User: How does a small protein grip a helical surface where leucines and a methionine lie among many acidic side chains? The target is an addiction module antidote protein.

Target sequence: MKEEPSKPPRDRSHDEAMAELYRDDPALALELINNILVDGDHGELLAVLRQLTRAFGGVPAVAQAAKLNPTQLYRTLSPEGNPSLSTLTAILDAMGLRLAVEPRQPERPFPAPAA

Starting minibinder: MSKEELRKLVNKIAREIVREDGRFAKIWEYLKKNPAEIRYMMLRILRSGSIEEAKERLRKFFEKQLEYFEKQ

Computed backbone of the complex, before any changes:
């Protein structure tokens, strides 16, 4: 064999590395997901949610905490997934996070005045 | 700093890191294709006080990725 069988698939080993980083620095993980919510795309959000799910004990643990079917959670977090708002909030709540809205310009009240 | 400017800086620093240690070439090829990891690198740059600090943080990130890649 040209490669040793002990090497993992690339995607899984990188997700494990990211999960370790998130566990070691939860404030950074929070800032990352908020940064993605501001101007990231759907795939970035799903990828970070998968990595955070791994950090919080994997699909079984997060599904239990979120009161979701584990098979559905796995499917929801796949690249083809499209979580509803209620599903997203349940996943985030299981991780100790909540969604909030902020003005696009931090020192302007809602709604923001025109310049 | 704009997102485009941050992306260019990530690329520049990553290429320097790979140039200095070729073991990171495969890591960078993976990271280039993965938006969440690129986003992480952008954030590390934003939270650094200098280019030198950012580069050191990104080198440690590359080392962690390599460690996991080789461990399994």
């Amino acid at each position: 064999m040209k490669e040793e069988p002990s090497k993992p698939p690339r995607d899984r080993s990188h997700d494990e590395a990211m999960a370790e980083l998130y566990r070691d620095d939860p404030a950074l993980a929070l800032e990352l997901i908020n940064n993605i919510l501001v101007d990231g795309d759907h795939g970035e959000l799903l990828a970070v949610l998968r990595q955070l799910t791994r950090a919080f004990g994997g699909v079984p643990a997060v599904a239990q905490a979120a009161k979701l079917n584990p098979t559905q959670l796995y499917r929801t977090l796949s690249p083809e997934g499209n979580p509803s708002l209620s599903t997203l909030t349940a996943i985030l709540d299981a991780m100790g996070l909540r969604l909030a809205v902020e003005p696009r310009q931090p020192e302007r009240p809602f709604p923001a005045p025109a310049a | 700093m704009s997102k485009e400017e941050l992306r260019k800086l990530v690329n520049k620093i990553a290429r320097e890191i790979v140039r200095e240690d070729g073991r990171f070439a495969k890591i960078w090829e993976y990271l280039k294709k993965n938006p969440a990891e690129i986003r992480y690198m952008m954030l590390r740059i934003l939270r650094s006080g200098s280019i030198e600090e950012a580069k050191e943080r990104l080198r440690k990130f590359f080392e962690k990725q390599l460690e996991y890649f080789e461990k399994q």

Advisor: It has to cover the greasy residues while giving nearby charges either partners or access to water. All structures and binding effects here are computed, reflecting a structure prediction model's judgment of the interface rather than any measurement.

User: What does Pro35→Lys do in the binder?

Advisor: Pro35, in helix 3, rests against target Glu44. The mutation is predicted to be helpful and gives a new lead. Lysine keeps that contact and forms a salt bridge with target Asp41, which probably explains the gain.

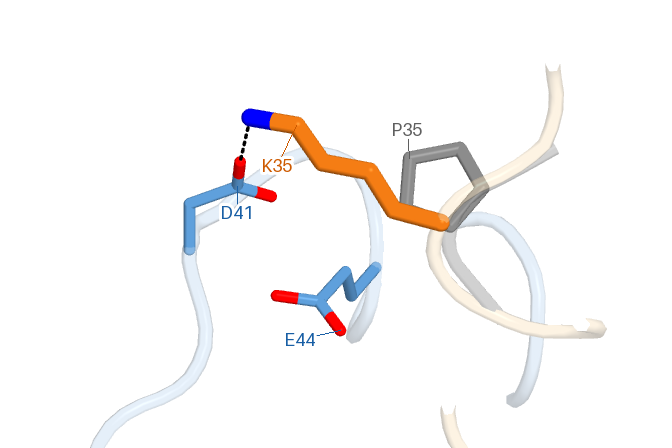
Pro35→Lys beside target Asp41 and Glu44, with the old side chain gray, the new one orange and target residues blue. Each close-up shows one of several predicted models, with close polar atoms joined by dashes; the description keeps to bonds found in a majority of the models.

User: And Leu43→Glu?

Advisor: Leu43 lies against target Leu28, Glu31 and Leu32. Glutamate is computed to be unfavorable, so leucine stays. The new side chain hydrogen-bonds to target Asn35, but putting an acid beside Glu31 and two leucines likely costs more.

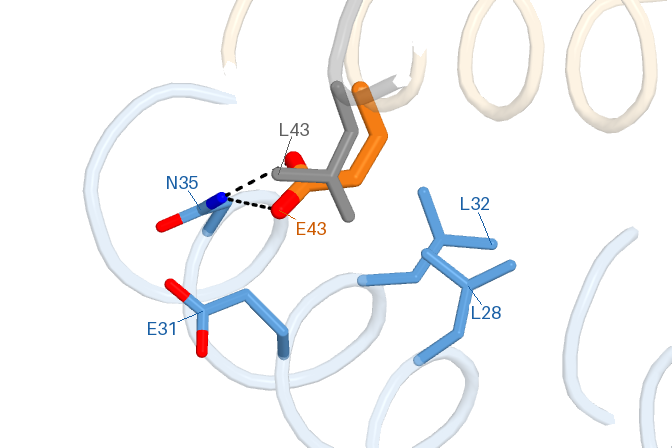
Leu43→Glu with target Leu28, Glu31, Leu32 and Asn35.

User: What about Arg44→Phe?

Advisor: Arg44 pairs with target Asp25 and leans on Leu28. By the model, this variant is less likely to bind than the current lead. Phenylalanine retains only the Leu28 contact, suggesting that the salt bridge matters.

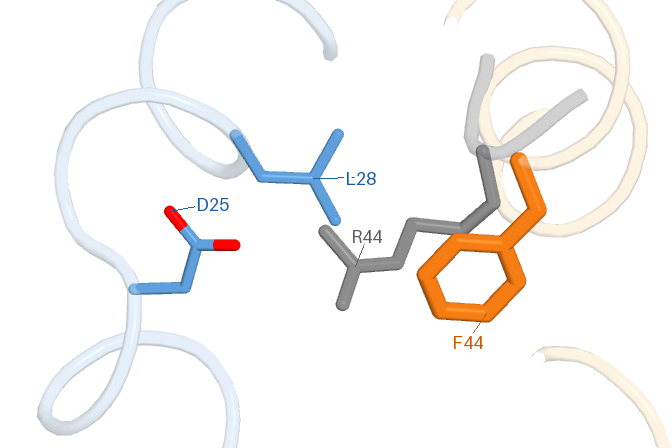
Arg44→Phe with target Asp25 and Leu28.

User: How does Arg47→His fare?

Advisor: This loop arginine forms salt bridges with target Asp25 and Glu31 and touches Leu28. Histidine is computed to be favorable and is carried forward. It sits against Glu31 and hydrogen-bonds to it. A compact polar group may suit the loop, though the contacts alone don't explain why it beats the salt bridges.

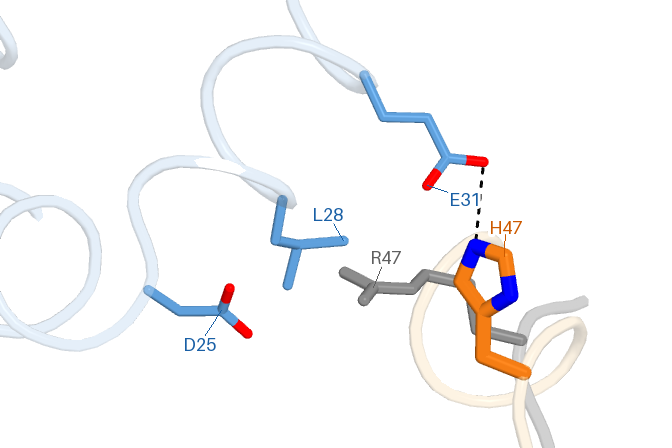
Arg47→His with target Asp25, Leu28 and Glu31.

User: And Lys71→Ala?

Advisor: Lys71, in helix 4, has no lasting contact with the target. The mutation is predicted to be harmless but no improvement, so the current lead stands. Alanine only grazes target Glu4, consistent with a peripheral position.

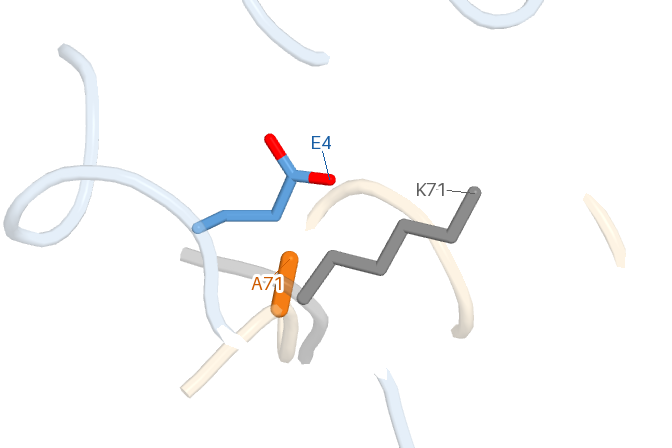
Lys71→Ala with target Glu4.

User: What happens with Lys35→Pro/Glu37→Asp/Arg39→Gln/Phe69→Leu?

Advisor: Lys35 pairs with target Asp41, while Glu37 touches target Met18 and hydrogen-bonds to Gln51. Arg39 lies along target Leu32, Asn35 and Ile36, bridging to Asp39 and Glu44. Phe69 meets target Arg10. The combination is predicted to be very harmful and is dropped. The model cannot place this binder reliably. Losing positive charges that face acids is a plausible cause, but no single mutation can be blamed.

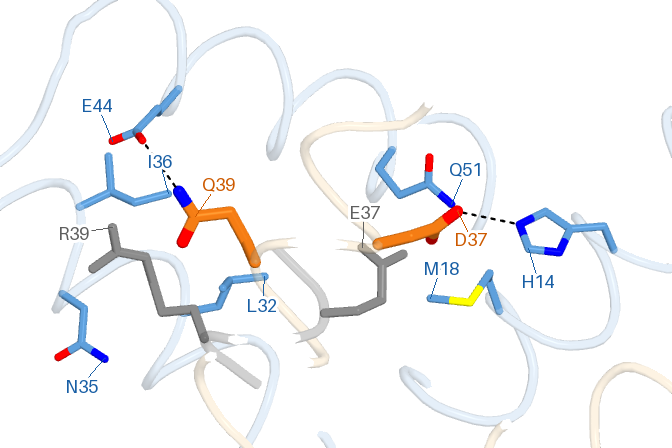
Arg39→Gln/Glu37→Asp with target His14, Met18, Leu32, Asn35, Ile36, Glu44 and Gln51.

User: What about Tyr68→Thr?

Advisor: Tyr68, in helix 4, spans target Ser13, Glu16, Ala17 and Glu20, hydrogen-bonding to the last. The model makes this variant less likely to bind. Threonine touches only Ser13, apparently too short to cover that stretch of helix.

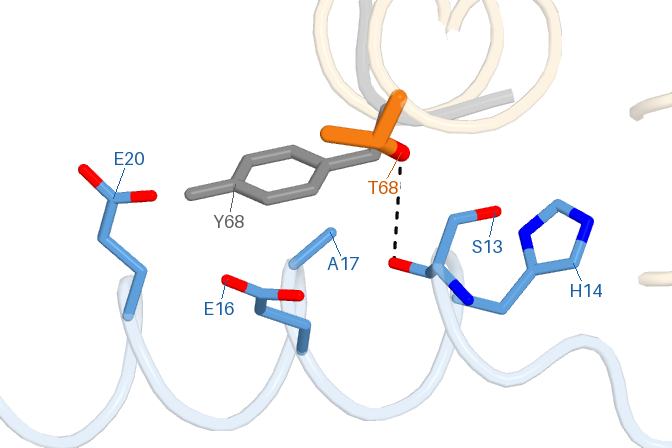
Tyr68→Thr with target Ser13, His14, Glu16, Ala17 and Glu20.

User: And Tyr40→Trp?

Advisor: Tyr40 sits on target Met18 and Leu28 in the hydrophobic patch. Tryptophan is computed to be unfavorable, although it also reaches target Leu21 and Leu32. The contacts don't explain the loss; perhaps the larger ring fits awkwardly.

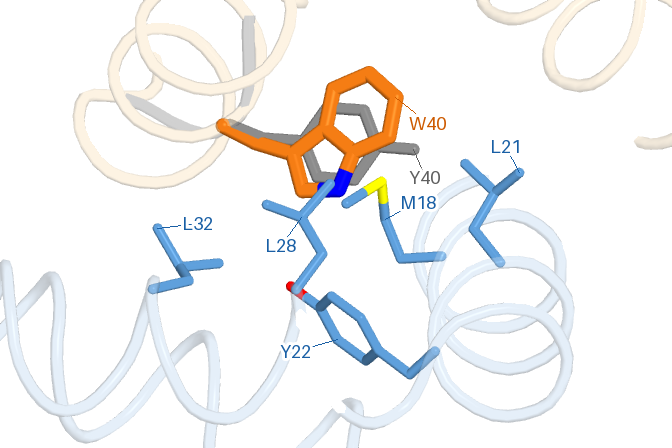
Tyr40→Trp with target Met18, Leu21, Tyr22, Leu28 and Leu32.

User: What does His47→Phe do?

Advisor: His47 hydrogen-bonds to target Glu31. Replacing it is predicted to be very harmful. Phenylalanine still touches Glu31 but cannot make that bond. Binder Leu43 also loses target Leu28 and Glu31, and binder Lys64 loses target Leu21, so a polar partner here may help seat the wider interface.

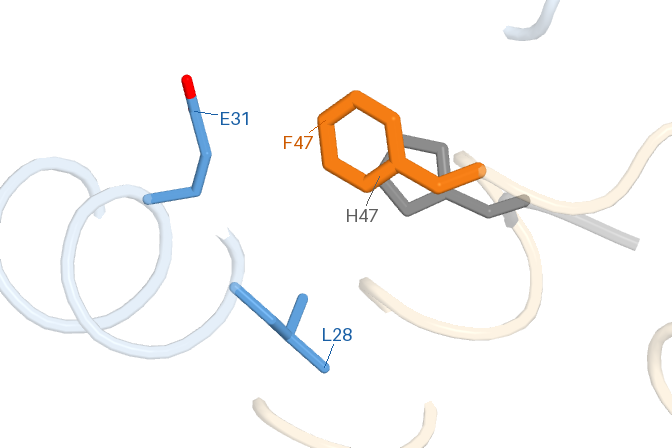
His47→Phe with target Leu28 and Glu31.

User: How about Tyr30→Leu?

Advisor: Tyr30, in helix 2, rests on target His14. The variant is less likely to bind, by the model. Leucine finds no stable contact, probably lacking the ring's reach and flat face.

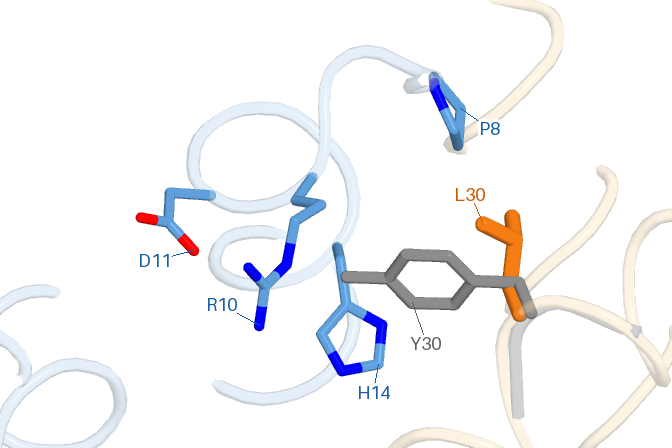
Tyr30→Leu with target Pro8, Arg10, Asp11 and His14.

User: And its neighbor, Leu31→Gln?

Advisor: Leu31 makes no persistent target contact. The mutation is computed to be unfavorable. Glutamine makes none either, but binder Glu37 loses its hydrogen bond to target Gln51, hinting at an indirect effect through the binder's own packing.

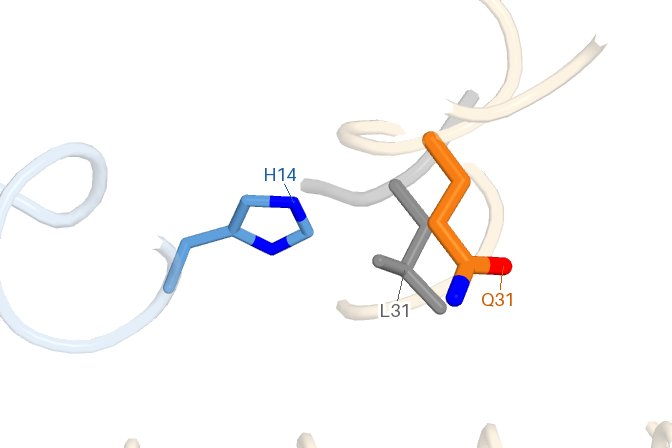
Leu31→Gln with target His14.

User: What about Tyr68→Ile?

Advisor: The current lead still has tyrosine stretching from target Ser13 to Glu20. Isoleucine is computed to be strongly unfavorable. It keeps Ser13, Glu16 and Ala17, but neither it nor binder Lys64 packs against Glu20. That loss may contribute, though it doesn't fully explain a larger penalty than threonine's.

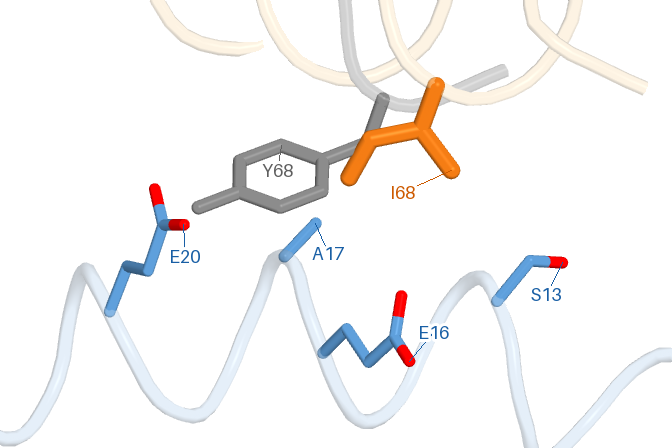
Tyr68→Ile with target Ser13, Glu16, Ala17 and Glu20.

User: And Phe69→Ala?

Advisor: Phe69 leans on target Arg10. Alanine is predicted to be helpful and joins the current lead. It touches target Pro9, while binder Arg23 gains a backbone hydrogen bond with target Ser6, and binder Lys26 meets target Lys7 and Pro8. Binder Glu37 leaves target Asp15 and Met18. Removing the ring may let the target's N-terminal segment settle differently.

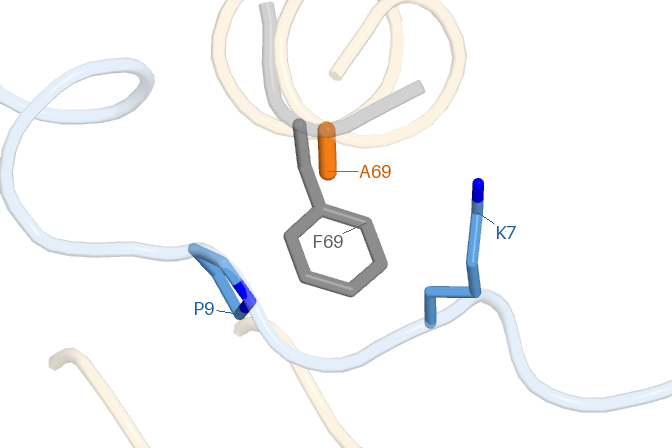
Phe69→Ala with target Lys7 and Pro9, the old binder laid onto the new pose.

User: How does Tyr68→Glu fare?

Advisor: Tyr68 still covers target Ser13, Glu16, Ala17 and Glu20. This variant is less likely to bind, by the model, and is set aside. Glutamate touches only Ser13 and Ala17, probably suffering from lost packing, the missing hydrogen bond and its acidic surroundings.

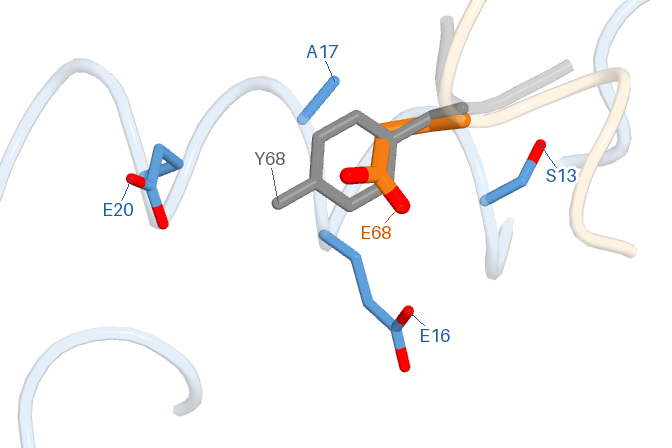
Tyr68→Glu with target Ser13, Glu16, Ala17 and Glu20.

User: What about Met42→Lys?

Advisor: Met42, in helix 3, has no regular partner on the target. The change is computed to be neutral and isn't kept. Lysine finds no partner either, so extra positive charge alone seems to offer little.

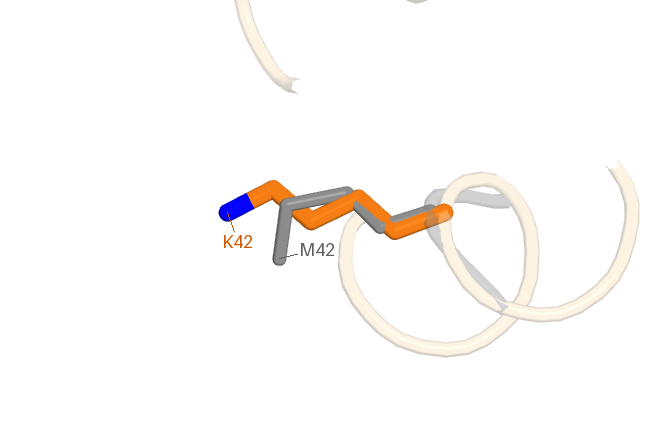
Met42→Lys, with no target residue near enough to draw.

User: What happens with Ile51→Val/Lys60→Tyr/Phe61→Val/Tyr68→Glu?

Advisor: All lie in helix 4. Ile51 and Lys60 hold no target contact, Phe61 touches target Met18 and Leu21, and Tyr68 reaches from target Ser13 to Glu20. Together the mutations are predicted to be helpful, and this variant becomes the current lead.

Tyr60 now lies against target Leu21 and hydrogen-bonds to Asp24. Val61 keeps target Leu21, which binder Tyr40 also reaches, and Val51 stays off the interface. Glu68 touches target Ser13, Glu16 and Ala17, close to Glu20's like charge. Binder Arg23 and Lys26 lose their contacts, while Glu37 returns to target Asp15 and Met18. Since Tyr68→Glu alone is unfavorable, repacking around Leu21 plausibly compensates, but none of the other mutations is tested separately.

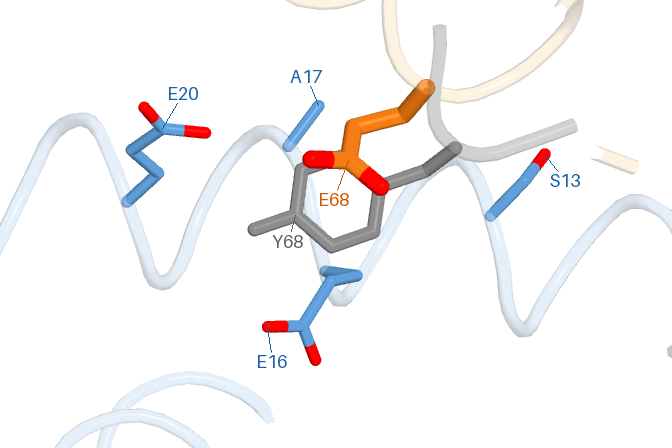
Tyr68→Glu in the combined variant, with target Ser13, Glu16, Ala17 and Glu20.

User: And Glu37→His/Arg39→Lys/Leu43→Phe/Gln65→Val?

Advisor: Glu37 contacts target Met18 and Gln51, and Arg39 bridges target Asp39 and Glu44. Leu43 touches target Glu31, Leu32 and Asn35, while Gln65 hydrogen-bonds to target His14. The set is computed to be unfavorable and isn't kept.

His37 bonds to target His14, and Phe43 adds target Leu28. Lys39 keeps the salt bridge to target Glu44 but loses the one to Asp39, along with arginine's packing. Val65 touches target Pro9 and His14 without hydrogen bonds. The lost polar contacts may outweigh the gains, though the effects can't be separated.

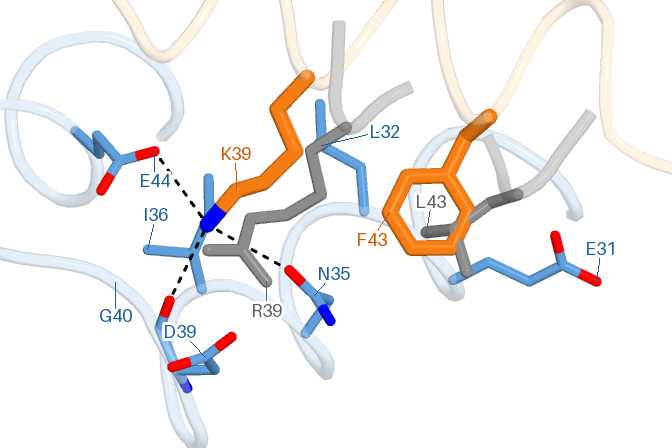
Arg39→Lys/Leu43→Phe with target Glu31, Leu32, Asn35, Ile36, Asp39, Gly40 and Glu44.

User: Which design is best overall?

Advisor: The one carrying Pro35→Lys/Arg47→His/Ile51→Val/Lys60→Tyr/Phe61→Val/Tyr68→Glu/Phe69→Ala. By the model, it is far more likely to bind than the start, and its interface is confidently predicted.

Its sequence: MSKEELRKLVNKIAREIVREDGRFAKIWEYLKKNKAEIRYMMLRILHSGSVEEAKERLRYVFEKQLEEAEKQ

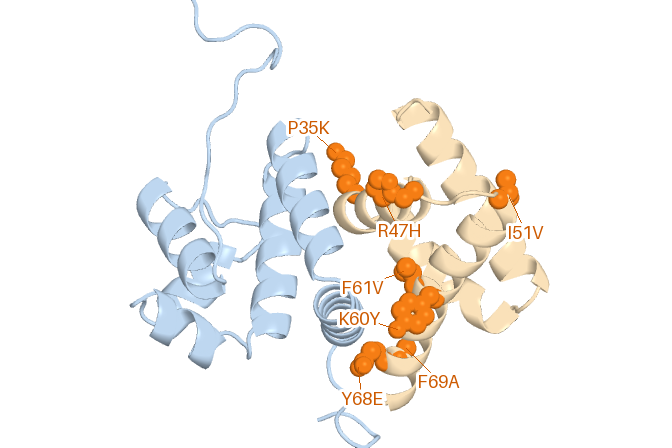
The final complex, target pale blue and binder pale orange, with side chains that differ from the start as orange spheres.

User: So what does this target want from a binder?

Advisor: The predictions favor positive side chains placed directly against its acids: Lys35 at target Asp41, Arg39 at target Asp39 and Glu44, and Lys64 at target Glu20. Between them, binder Tyr40, Leu43, Tyr60 and Val61 cover the hydrophobic patch, the last two supported only in combination. Histidine suits position 47, facing target Glu31, and alanine suits position 69, while Tyr30 and Gln65 hold target His14.

The predictions disfavor an acid at 43, tryptophan at 40, phenylalanine at 44 or 47, leucine at 30 and glutamine at 31. At 68, tyrosine beats every single replacement tried, and glutamate comes out ahead only alongside other changes in helix 4.